An acidic loop and the hydrophobic side chains of nearby helices lay side by side at this site on a Silvibacterium acyl carrier protein. That posed a chemical problem for a binder, because covering nonpolar surface means excluding water, while a carboxylate deprived of water needs another partner. The binder here was a nanobody. All structures and binding outcomes described below came from computational prediction rather than from measurement.

Target sequence: MKDERNDTSEAEVMTYVKQQLGAVIGDPELLSTEITMDTTFNRDLELESIEFVALASRLRSKFGDRVNFVEFLATKNVDEVVSLTVGDVVRYVEICLRDEAMQEGAA

Starting nanobody sequence: DVQLQESGGGSVQAGGSLTLSCTASGLIPFLNTMGWYRQAPGKERELIATITNRGRADYKDSVQGRFIITRDNTGDNTKSTVTLQMNRLKPEDTAVYYCNTLNVLLGEETWGQGTRVTVSS

This is the structural model for those sequences.
């Protein structure tokens, strides 16, 4: 296996997150900007609260109940949340997927 | 922490206008909603208007077409001035008006102290 790393899982999660952002925002003009791992929800996407909640719900539905954005955000201060990037969400989902896979694969 | 300060309440005759203002700080705009509630004597507090970070407004039917909510954000959307322009006021609009923010993910609410509006016939 040539690349058994977070990058492969990262790319798959990132692709899904980008698709869901398109669905919850519903505005092609907001998505004409390139979305990258460094894209911020507040400054770059100007995401609304209902759109973030919808994204969080879709990610939990797709990737499992371990994806819990209440817990994810509870440990962050205001500046960290204001600066939150798409990449922060992608990496959090990856951590959740890795933990779930280890539990299922332990048998 | 979130802080809210309302102003602009007062007394006016029916048909008149008032402008309420709410200055907010400590917001996380993609998690915090902003809105105006009111509470008439002996009644439950009711939501009358909301406004999104991008400025999209929604109104309760009883104020639609008479009230205008607007929003001006600064500090990377952590600070906001939310304004409620109230036109063609009726005695039924007499209430204490509250600015409110809710972090929709964490469920944390912050309320202003309220500003009183009295509309006499």
């Amino acid at each position: 296996m040539k690349d058994e790393r977070n990058d492969t899982s990262e790319a798959e999660v990132m692709t899904y997150v980008k698709q869901q952002l398109g669905a919850v925002i519903g505005d092609p003009e907001l998505l004409s900007t390139e979305i990258t791992m460094d894209t911020t929800f507040n400054r770059d996407l100007e995401l609304e609260s209902i759109e973030f909640v919808a994204l969080a719900s879709r990610l939990r539905s797709k990737f499992g109940d371990r994806v819990n954005f209440v817990e994810f955000l509870a440990t962050k201060n205001v500046d960290e949340v204001v600066s939150l990037t798409v990449g922060d969400v992608v990496r959090y989902v990856e951590i959740c997927l890795r933990d779930e896979a280890m539990q299922e694969g332990a048998a | 922490d979130v802080q809210l300060q309302e102003s602009g309440g007062g007394s006016v005759q029916a048909g008149g206008s008032l402008t309420l203002s709410c200055t907010a700080s400590g917001l996380i705009p993609f998690l915090n909603t902003m809105g105006w509630y009111r509470q008439a004597p002996g009644k439950e507090r009711e939501l009358i208007a909301t406004i999104t970070n991008r400025g999209r407004a929604d109104y309760k039917d009883s104020v639609q077409g008479r009230f205008i909510i607007t929003r001006d954000n600064t500090g990377d959307n952590t600070k906001s001035t939310v304004t409620l322009q109230m036109n063609r006021l009726k005695p039924e609009d007499t209430a204490v008006y509250y600015c409110n923010t809710l972090n929709v993910l964490l469920g944390e609410e912050t309320w202003g102290q309220g500003t009183r509006v009295t509309v006499s016939s």

Numbering runs sequentially along each chain, not by an antibody scheme. In the starting model, the binder's CDR1 lay across the target's F41, F52 and V81, CDR2 faced the loop carrying E46 and E48, and CDR3 reached V53, F69, V70 and L73. Each round mutated the baseline, meaning the best design so far, which changed only when a variant beat it.

In round 1, the N32I, T33I and N53D variant lost much of its predicted affinity and had no reliable pose. In CDR1, N32 and T33 had only grazed the target's S49, while the CDR2 residue N53 had made a backbone hydrogen bond to E48. Aspartate would bring negative charge next to that glutamate, a plausible penalty, although three simultaneous changes left the cause open.

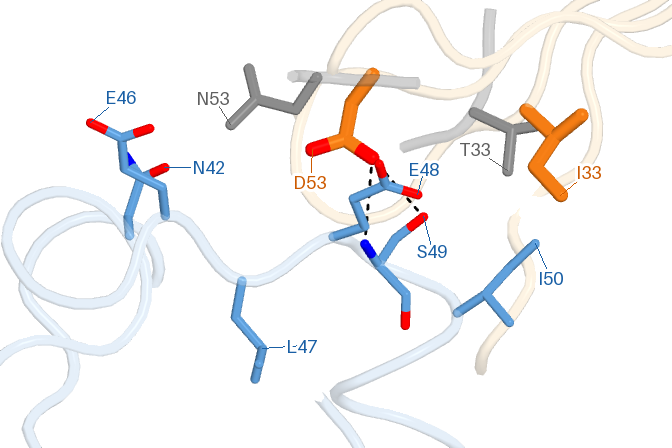
N53D and T33I near the target's E48 and S49, with old side chains in gray, new ones in orange and target residues in blue. These views use one predicted model apiece and draw its polar contacts as dashes; the text follows the consensus of the predictions, so the two can differ.

In round 2, the binder with T52N and L105F underperformed the baseline in the prediction and could not be placed with confidence. T52 in CDR2 had brushed the target's E48, whereas L105 in CDR3 had packed against F69, V70 and L73. Phenylalanine keeps the hydrophobic character, but its rigid ring may have fitted that surface less well.

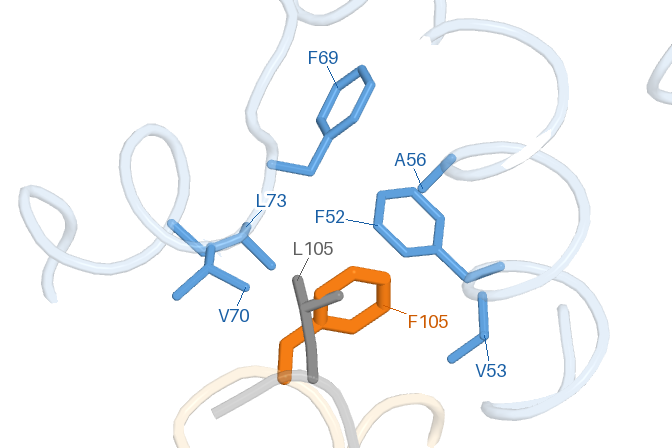
L105F among the target's F69, V70 and L73.

For L31E, T52N and V104Q in round 3, the computation gave much weaker binding and no settled complex. L31 in CDR1 had rested on the target's F52 and L73, and V104 in CDR3 on S49 and V53. Placing a carboxylate and an amide on largely nonpolar surfaces probably cost hydration without offering enough in return.

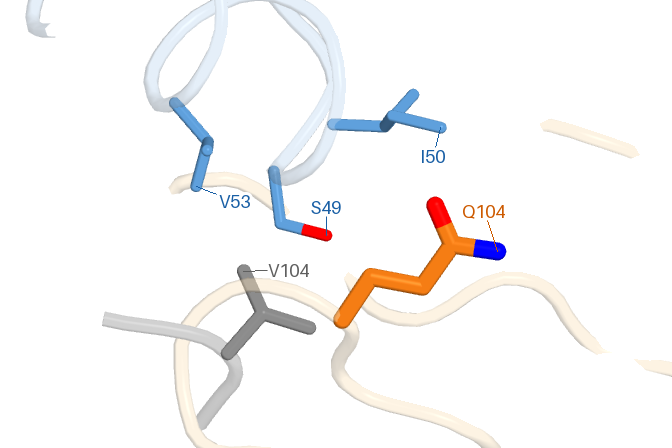
V104Q beside the target's S49, I50 and V53.

Round 4 combined I28L, F30L and L31W in CDR1, which was predicted to be strongly unfavorable, with no dependable pose. I28 had contacted the target's V81, and F30 had nestled among F41, N42, L47, F52, V81 and L84. All three replacements were hydrophobic, so shape was the likelier problem: position 30 shrank while position 31 grew.

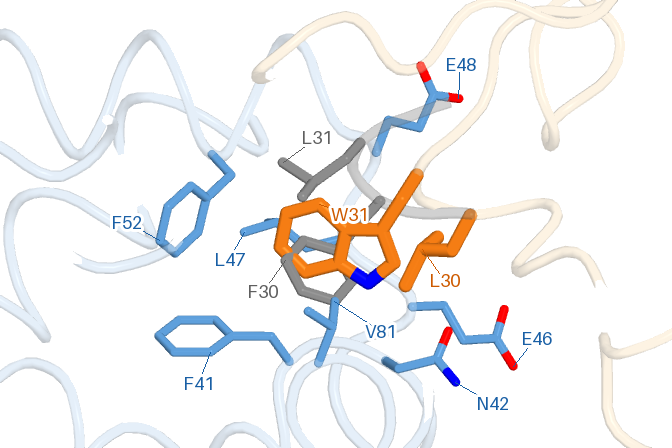
F30L and L31W near the target's F41, L47, F52 and V81.

In round 5, the L102D and L106T variant gained predicted affinity and became the baseline. Position 102 in CDR3 had no stable target contact before or after. Threonine at 106 gave up leucine's packing on the target's V70, and the binder's F30 lost a backbone hydrogen bond to S49. These contacts did not explain the gain, but they suggested that neither leucine was essential.

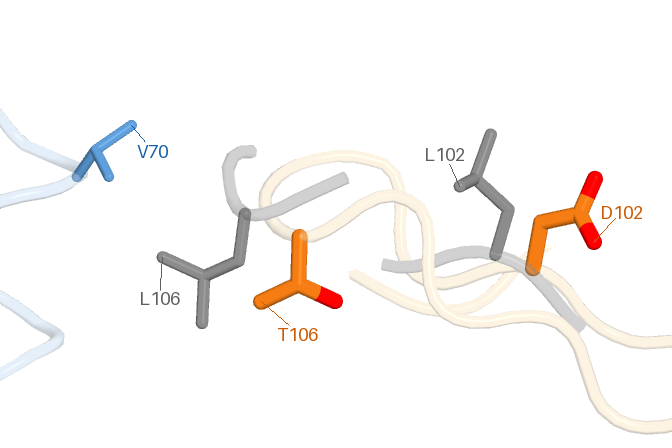
L102D and L106T, shown with the target's V70.

The round 6 binder, with L27R and R54Q, was predicted to fall far short of the new baseline, and its placement was uncertain. L27 in CDR1 had only skimmed the target's V82. R54 in CDR2 had packed on the target's L30, E46 and E48, hydrogen-bonded to the E46 backbone, and formed salt bridges with E48 and E51. Neutral glutamine cannot supply those ion pairs, which made it the likelier culprit.

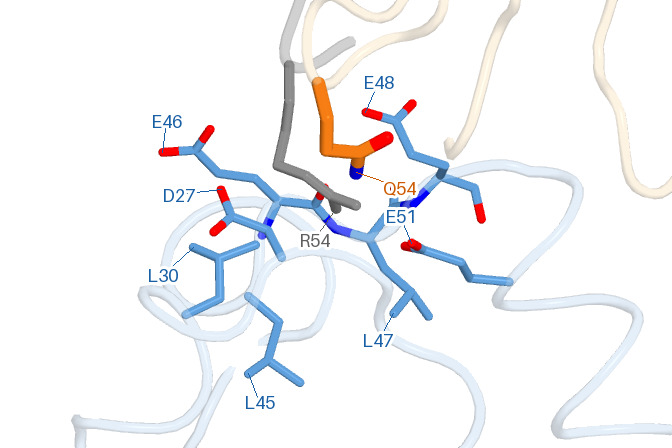
R54Q laid onto the earlier design's pose, near the target's E46, E48 and E51.

Much weaker binding was computed for F30Y, L31I and T33I in round 7. Tyrosine kept the packing partners of F30 and added a hydrogen bond to the backbone of the target's V81. Isoleucine at 31 retained F52 but lost L73, and position 33 still only grazed S49. The extra hydrogen bond did not rescue the variant; burying a hydroxyl or losing the reach of leucine may have cost more.

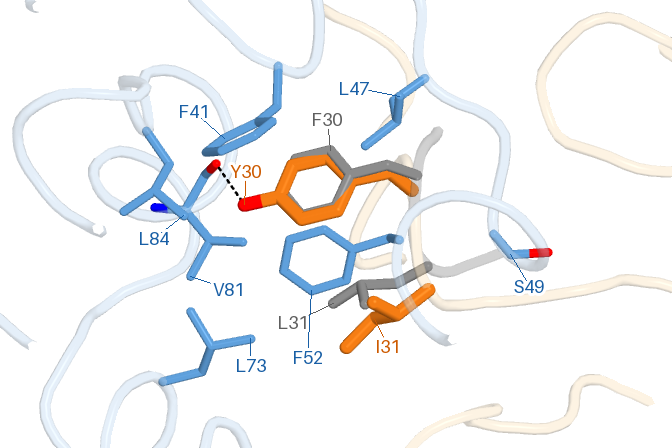
F30Y and L31I among the target's F41, F52, L73 and V81.

P29Q with V104Y, in round 8, was highly unfavorable for predicted binding and yielded no trustworthy pose. P29 in CDR1 had packed on the target's N42. Tyrosine, like glutamine earlier, is longer and more polar than V104, so the space by the target's S49 and V53 may have suited only a compact side chain.

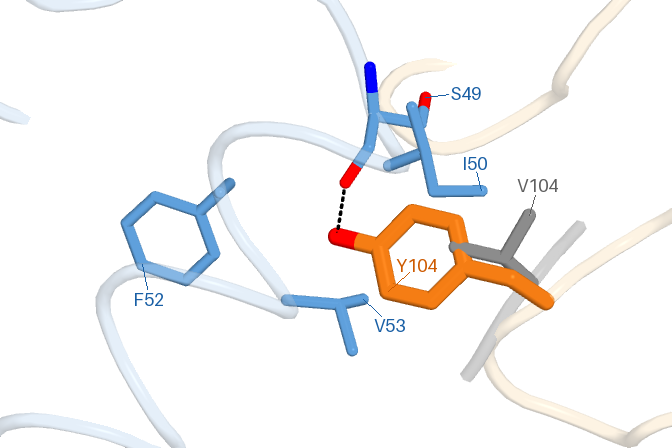
V104Y beside the target's S49, F52 and V53.

The F30L and L105Y variant of round 9 showed a large predicted loss of affinity, without a well-defined complex. In this baseline L105 only lightly touched the target's F52, V70 and L73, while F30 remained extensively packed. Leucine probably filled the space at position 30 less completely, though a second aromatic substitution at 105 may also have hurt.

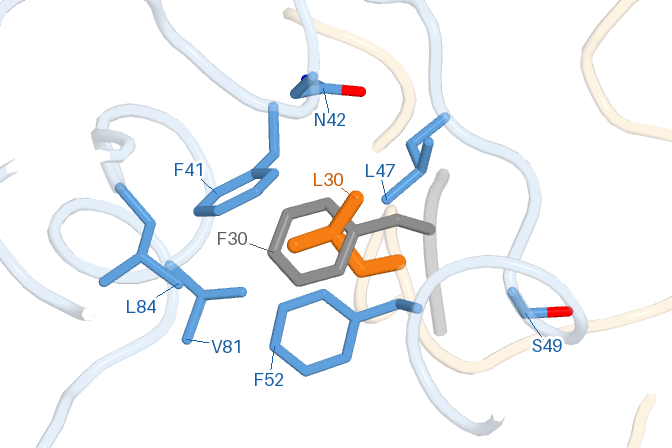
F30L among the target's F41, L47, F52 and L84.

In round 10, the binder with T52I and R54K was modelled as weaker than the baseline. Isoleucine still packed on the target's E48 but lacked the hydrogen bond that T52 made in this baseline. Lysine kept the backbone-mediated bonds to E46 and E48, yet lost both salt bridges and the packing on the target's L30 and E48. Positive charge alone seemed insufficient, perhaps because arginine's broad guanidinium can engage several partners at once.

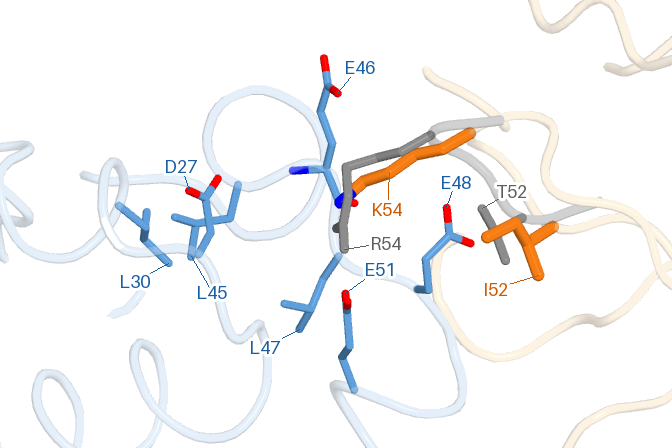
R54K and T52I near the target's E46, E48 and E51.

Round 11 brought T33L and R54Y, with far weaker computed binding and an unresolved pose. T33 had little contact to lose, only a light touch on the target's S49. Tyrosine at 54 offered bulk and a hydroxyl but no charge to pair with E48 and E51, again pointing to the value of arginine.

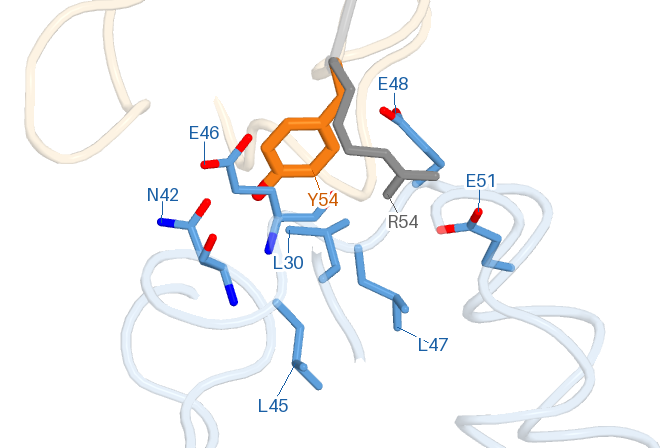
R54Y laid onto the earlier design's pose, beside the target's E46, E48 and E51.

In round 12, P29L and L31V were together predicted to be very unfavorable, leaving no convincing placement. P29 had lain against the target's N42, and L31 against F52 and L73. Valine is shorter than leucine and, like isoleucine, branches near the backbone, so it may have struggled to span those two partners.

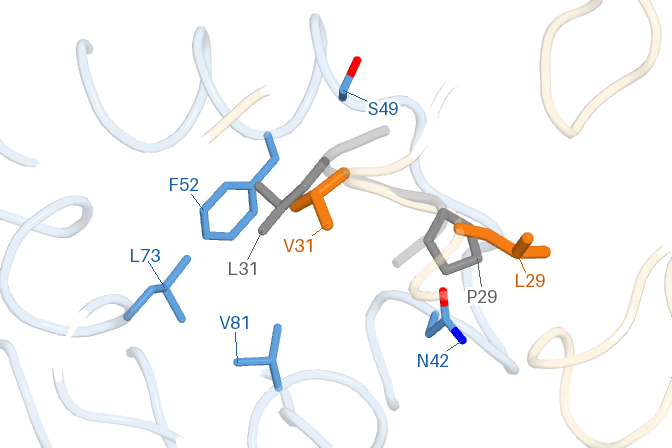
P29L and L31V near the target's N42, F52 and L73.

The round 13 variant, F30V with L105N, lost predicted affinity heavily and had no secure pose. Valine could hardly cover the surface that F30 spanned between the target's F41, L47, F52 and V81. Asparagine at 105 also put an amide beside the nonpolar V70 and L73, so both changes probably weakened hydrophobic packing.

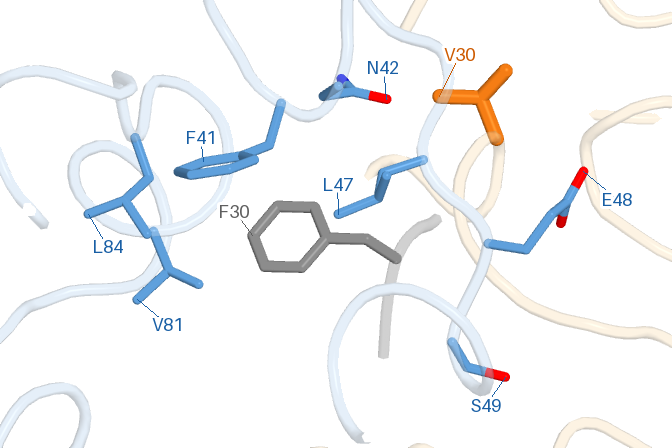
F30V laid onto the earlier design's pose, near the target's F41, L47 and V81.

In round 14, the binder with I28N, T33I and T52N was predicted to outbind the baseline and replaced it. The pose shifted. N28 still packed on the target's V81, I33 made no stable contact, and N52 kept a hydrogen bond to E48. P29 moved from the target's N42 to V82, L31 gained V81, and F30 regained a backbone bond to S49 while losing L84. N53 lost its backbone bond to E48.

The gain may have come from this reseating, and no single mutation could claim it. T33I and T52N had both appeared in losing variants, a reminder that a mutation cannot be judged by its companions.

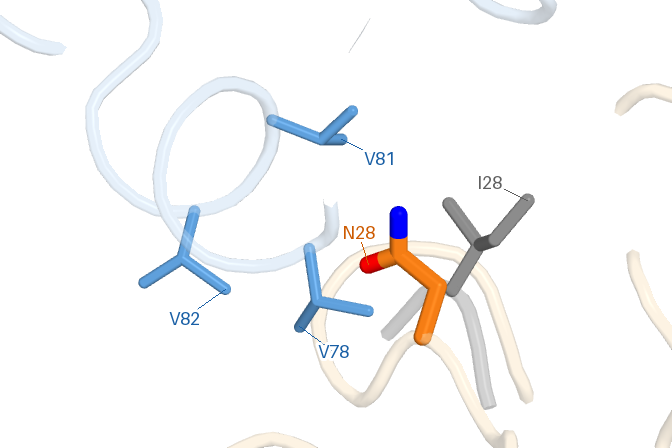
I28N near the target's V78, V81 and V82, with the old binder laid onto the new pose.

Tighter binding was computed for P29I and E108Q in round 15, and both were carried forward. Isoleucine kept proline's contact with the target's V82, while position 108 in CDR3 had no lasting contact either way. L105 gained packing on L73, but N28 left V81, and F30 and N53 each lost a hydrogen bond to S49. Isoleucine may have suited V82 in the shifted pose, whereas glutamine and leucine had been tried when position 29 faced N42. Removing a negative charge near an acidic target could also have helped.

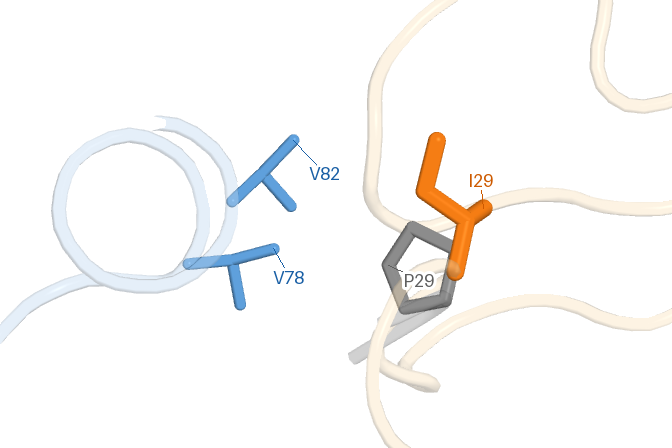
P29I beside the target's V78 and V82.

F30L with N53F, in round 16, was strongly unfavorable in the prediction and gave no reliable complex. F30 now packed on the target's F41, N42, L47, F52 and V82, while N53 hydrogen-bonded to the backbone of L47 and S49. The pair shrank a hydrophobic anchor and removed an amide suited to the loop, and either could have mattered.

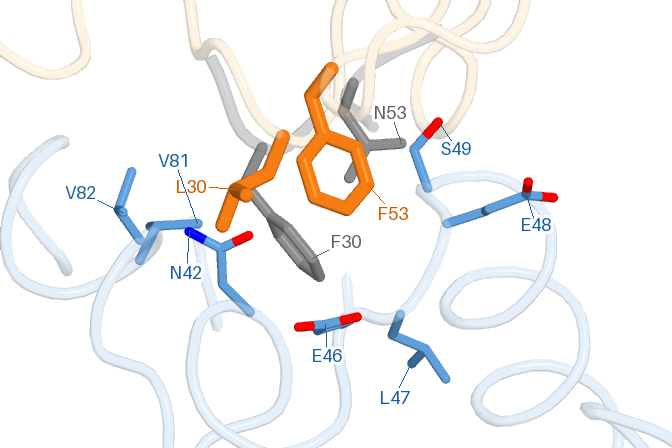
F30L and N53F laid onto the earlier design's pose, near the target's N42, L47, E48 and S49.

In round 17, the L27F and N53D variant suffered a steep predicted drop in affinity, with its pose in doubt. L27 had merely brushed the target's V78, but N53 had packed against E48 and S49. Aspartate matches asparagine's shape while replacing its hydrogen-bond donor with a negative charge, probably a poor exchange here, as in round 1.

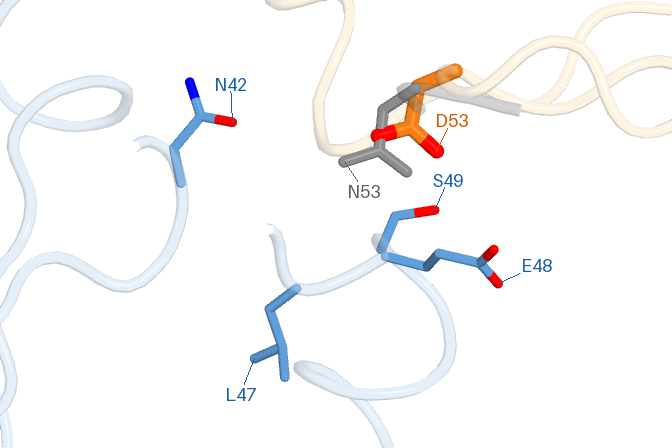
N53D beside the target's L47, E48 and S49.

The best design overall was therefore that of round 15, carrying I28N, P29I, T33I, T52N, L102D, L106T and E108Q. Its predicted binding was far better than that of the start, and its interface was confidently modelled.

Final nanobody sequence: DVQLQESGGGSVQAGGSLTLSCTASGLNIFLNIMGWYRQAPGKERELIATINNRGRADYKDSVQGRFIITRDNTGDNTKSTVTLQMNRLKPEDTAVYYCNTDNVLTGQETWGQGTRVTVSS

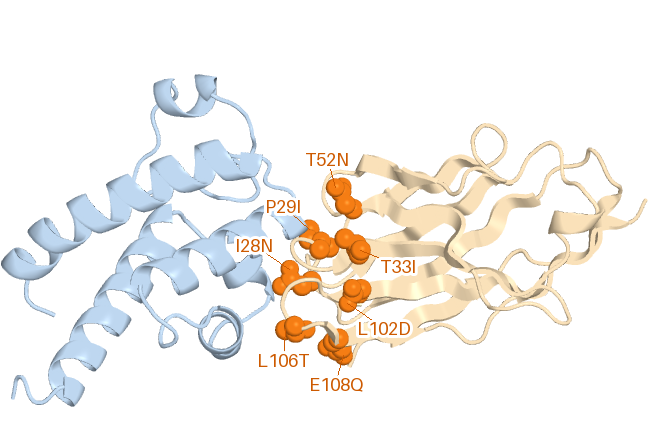
The whole final complex, with the target in pale blue, the binder in pale orange and side chains that differ from the start as orange spheres.

On the target's hydrophobic surface, the predictions favored phenylalanine at binder position 30, against F41, L47 and F52, flanked by I29 on V82 and L31 on V81. They also favored a compact valine at 104, against V53, and leucine at 105, against V53, F69, V70 and L73. At the acidic loop they favored hydrogen-bond donors and arginine: the binder's N52 bonded to E48, N53 to the loop backbone, and R54 to N42 while packing along E46 to E48. The never-mutated R56 supplied the final salt bridge to E48.

Since mutations always came in groups, these preferences remained inferences. The predictions argued against negative charge or an aromatic ring at binder position 53, against replacing R54 even with lysine, and against changing the size, branching or polarity of positions 30, 31, 104 and 105. The improved designs kept all of those side chains and varied the positions around them.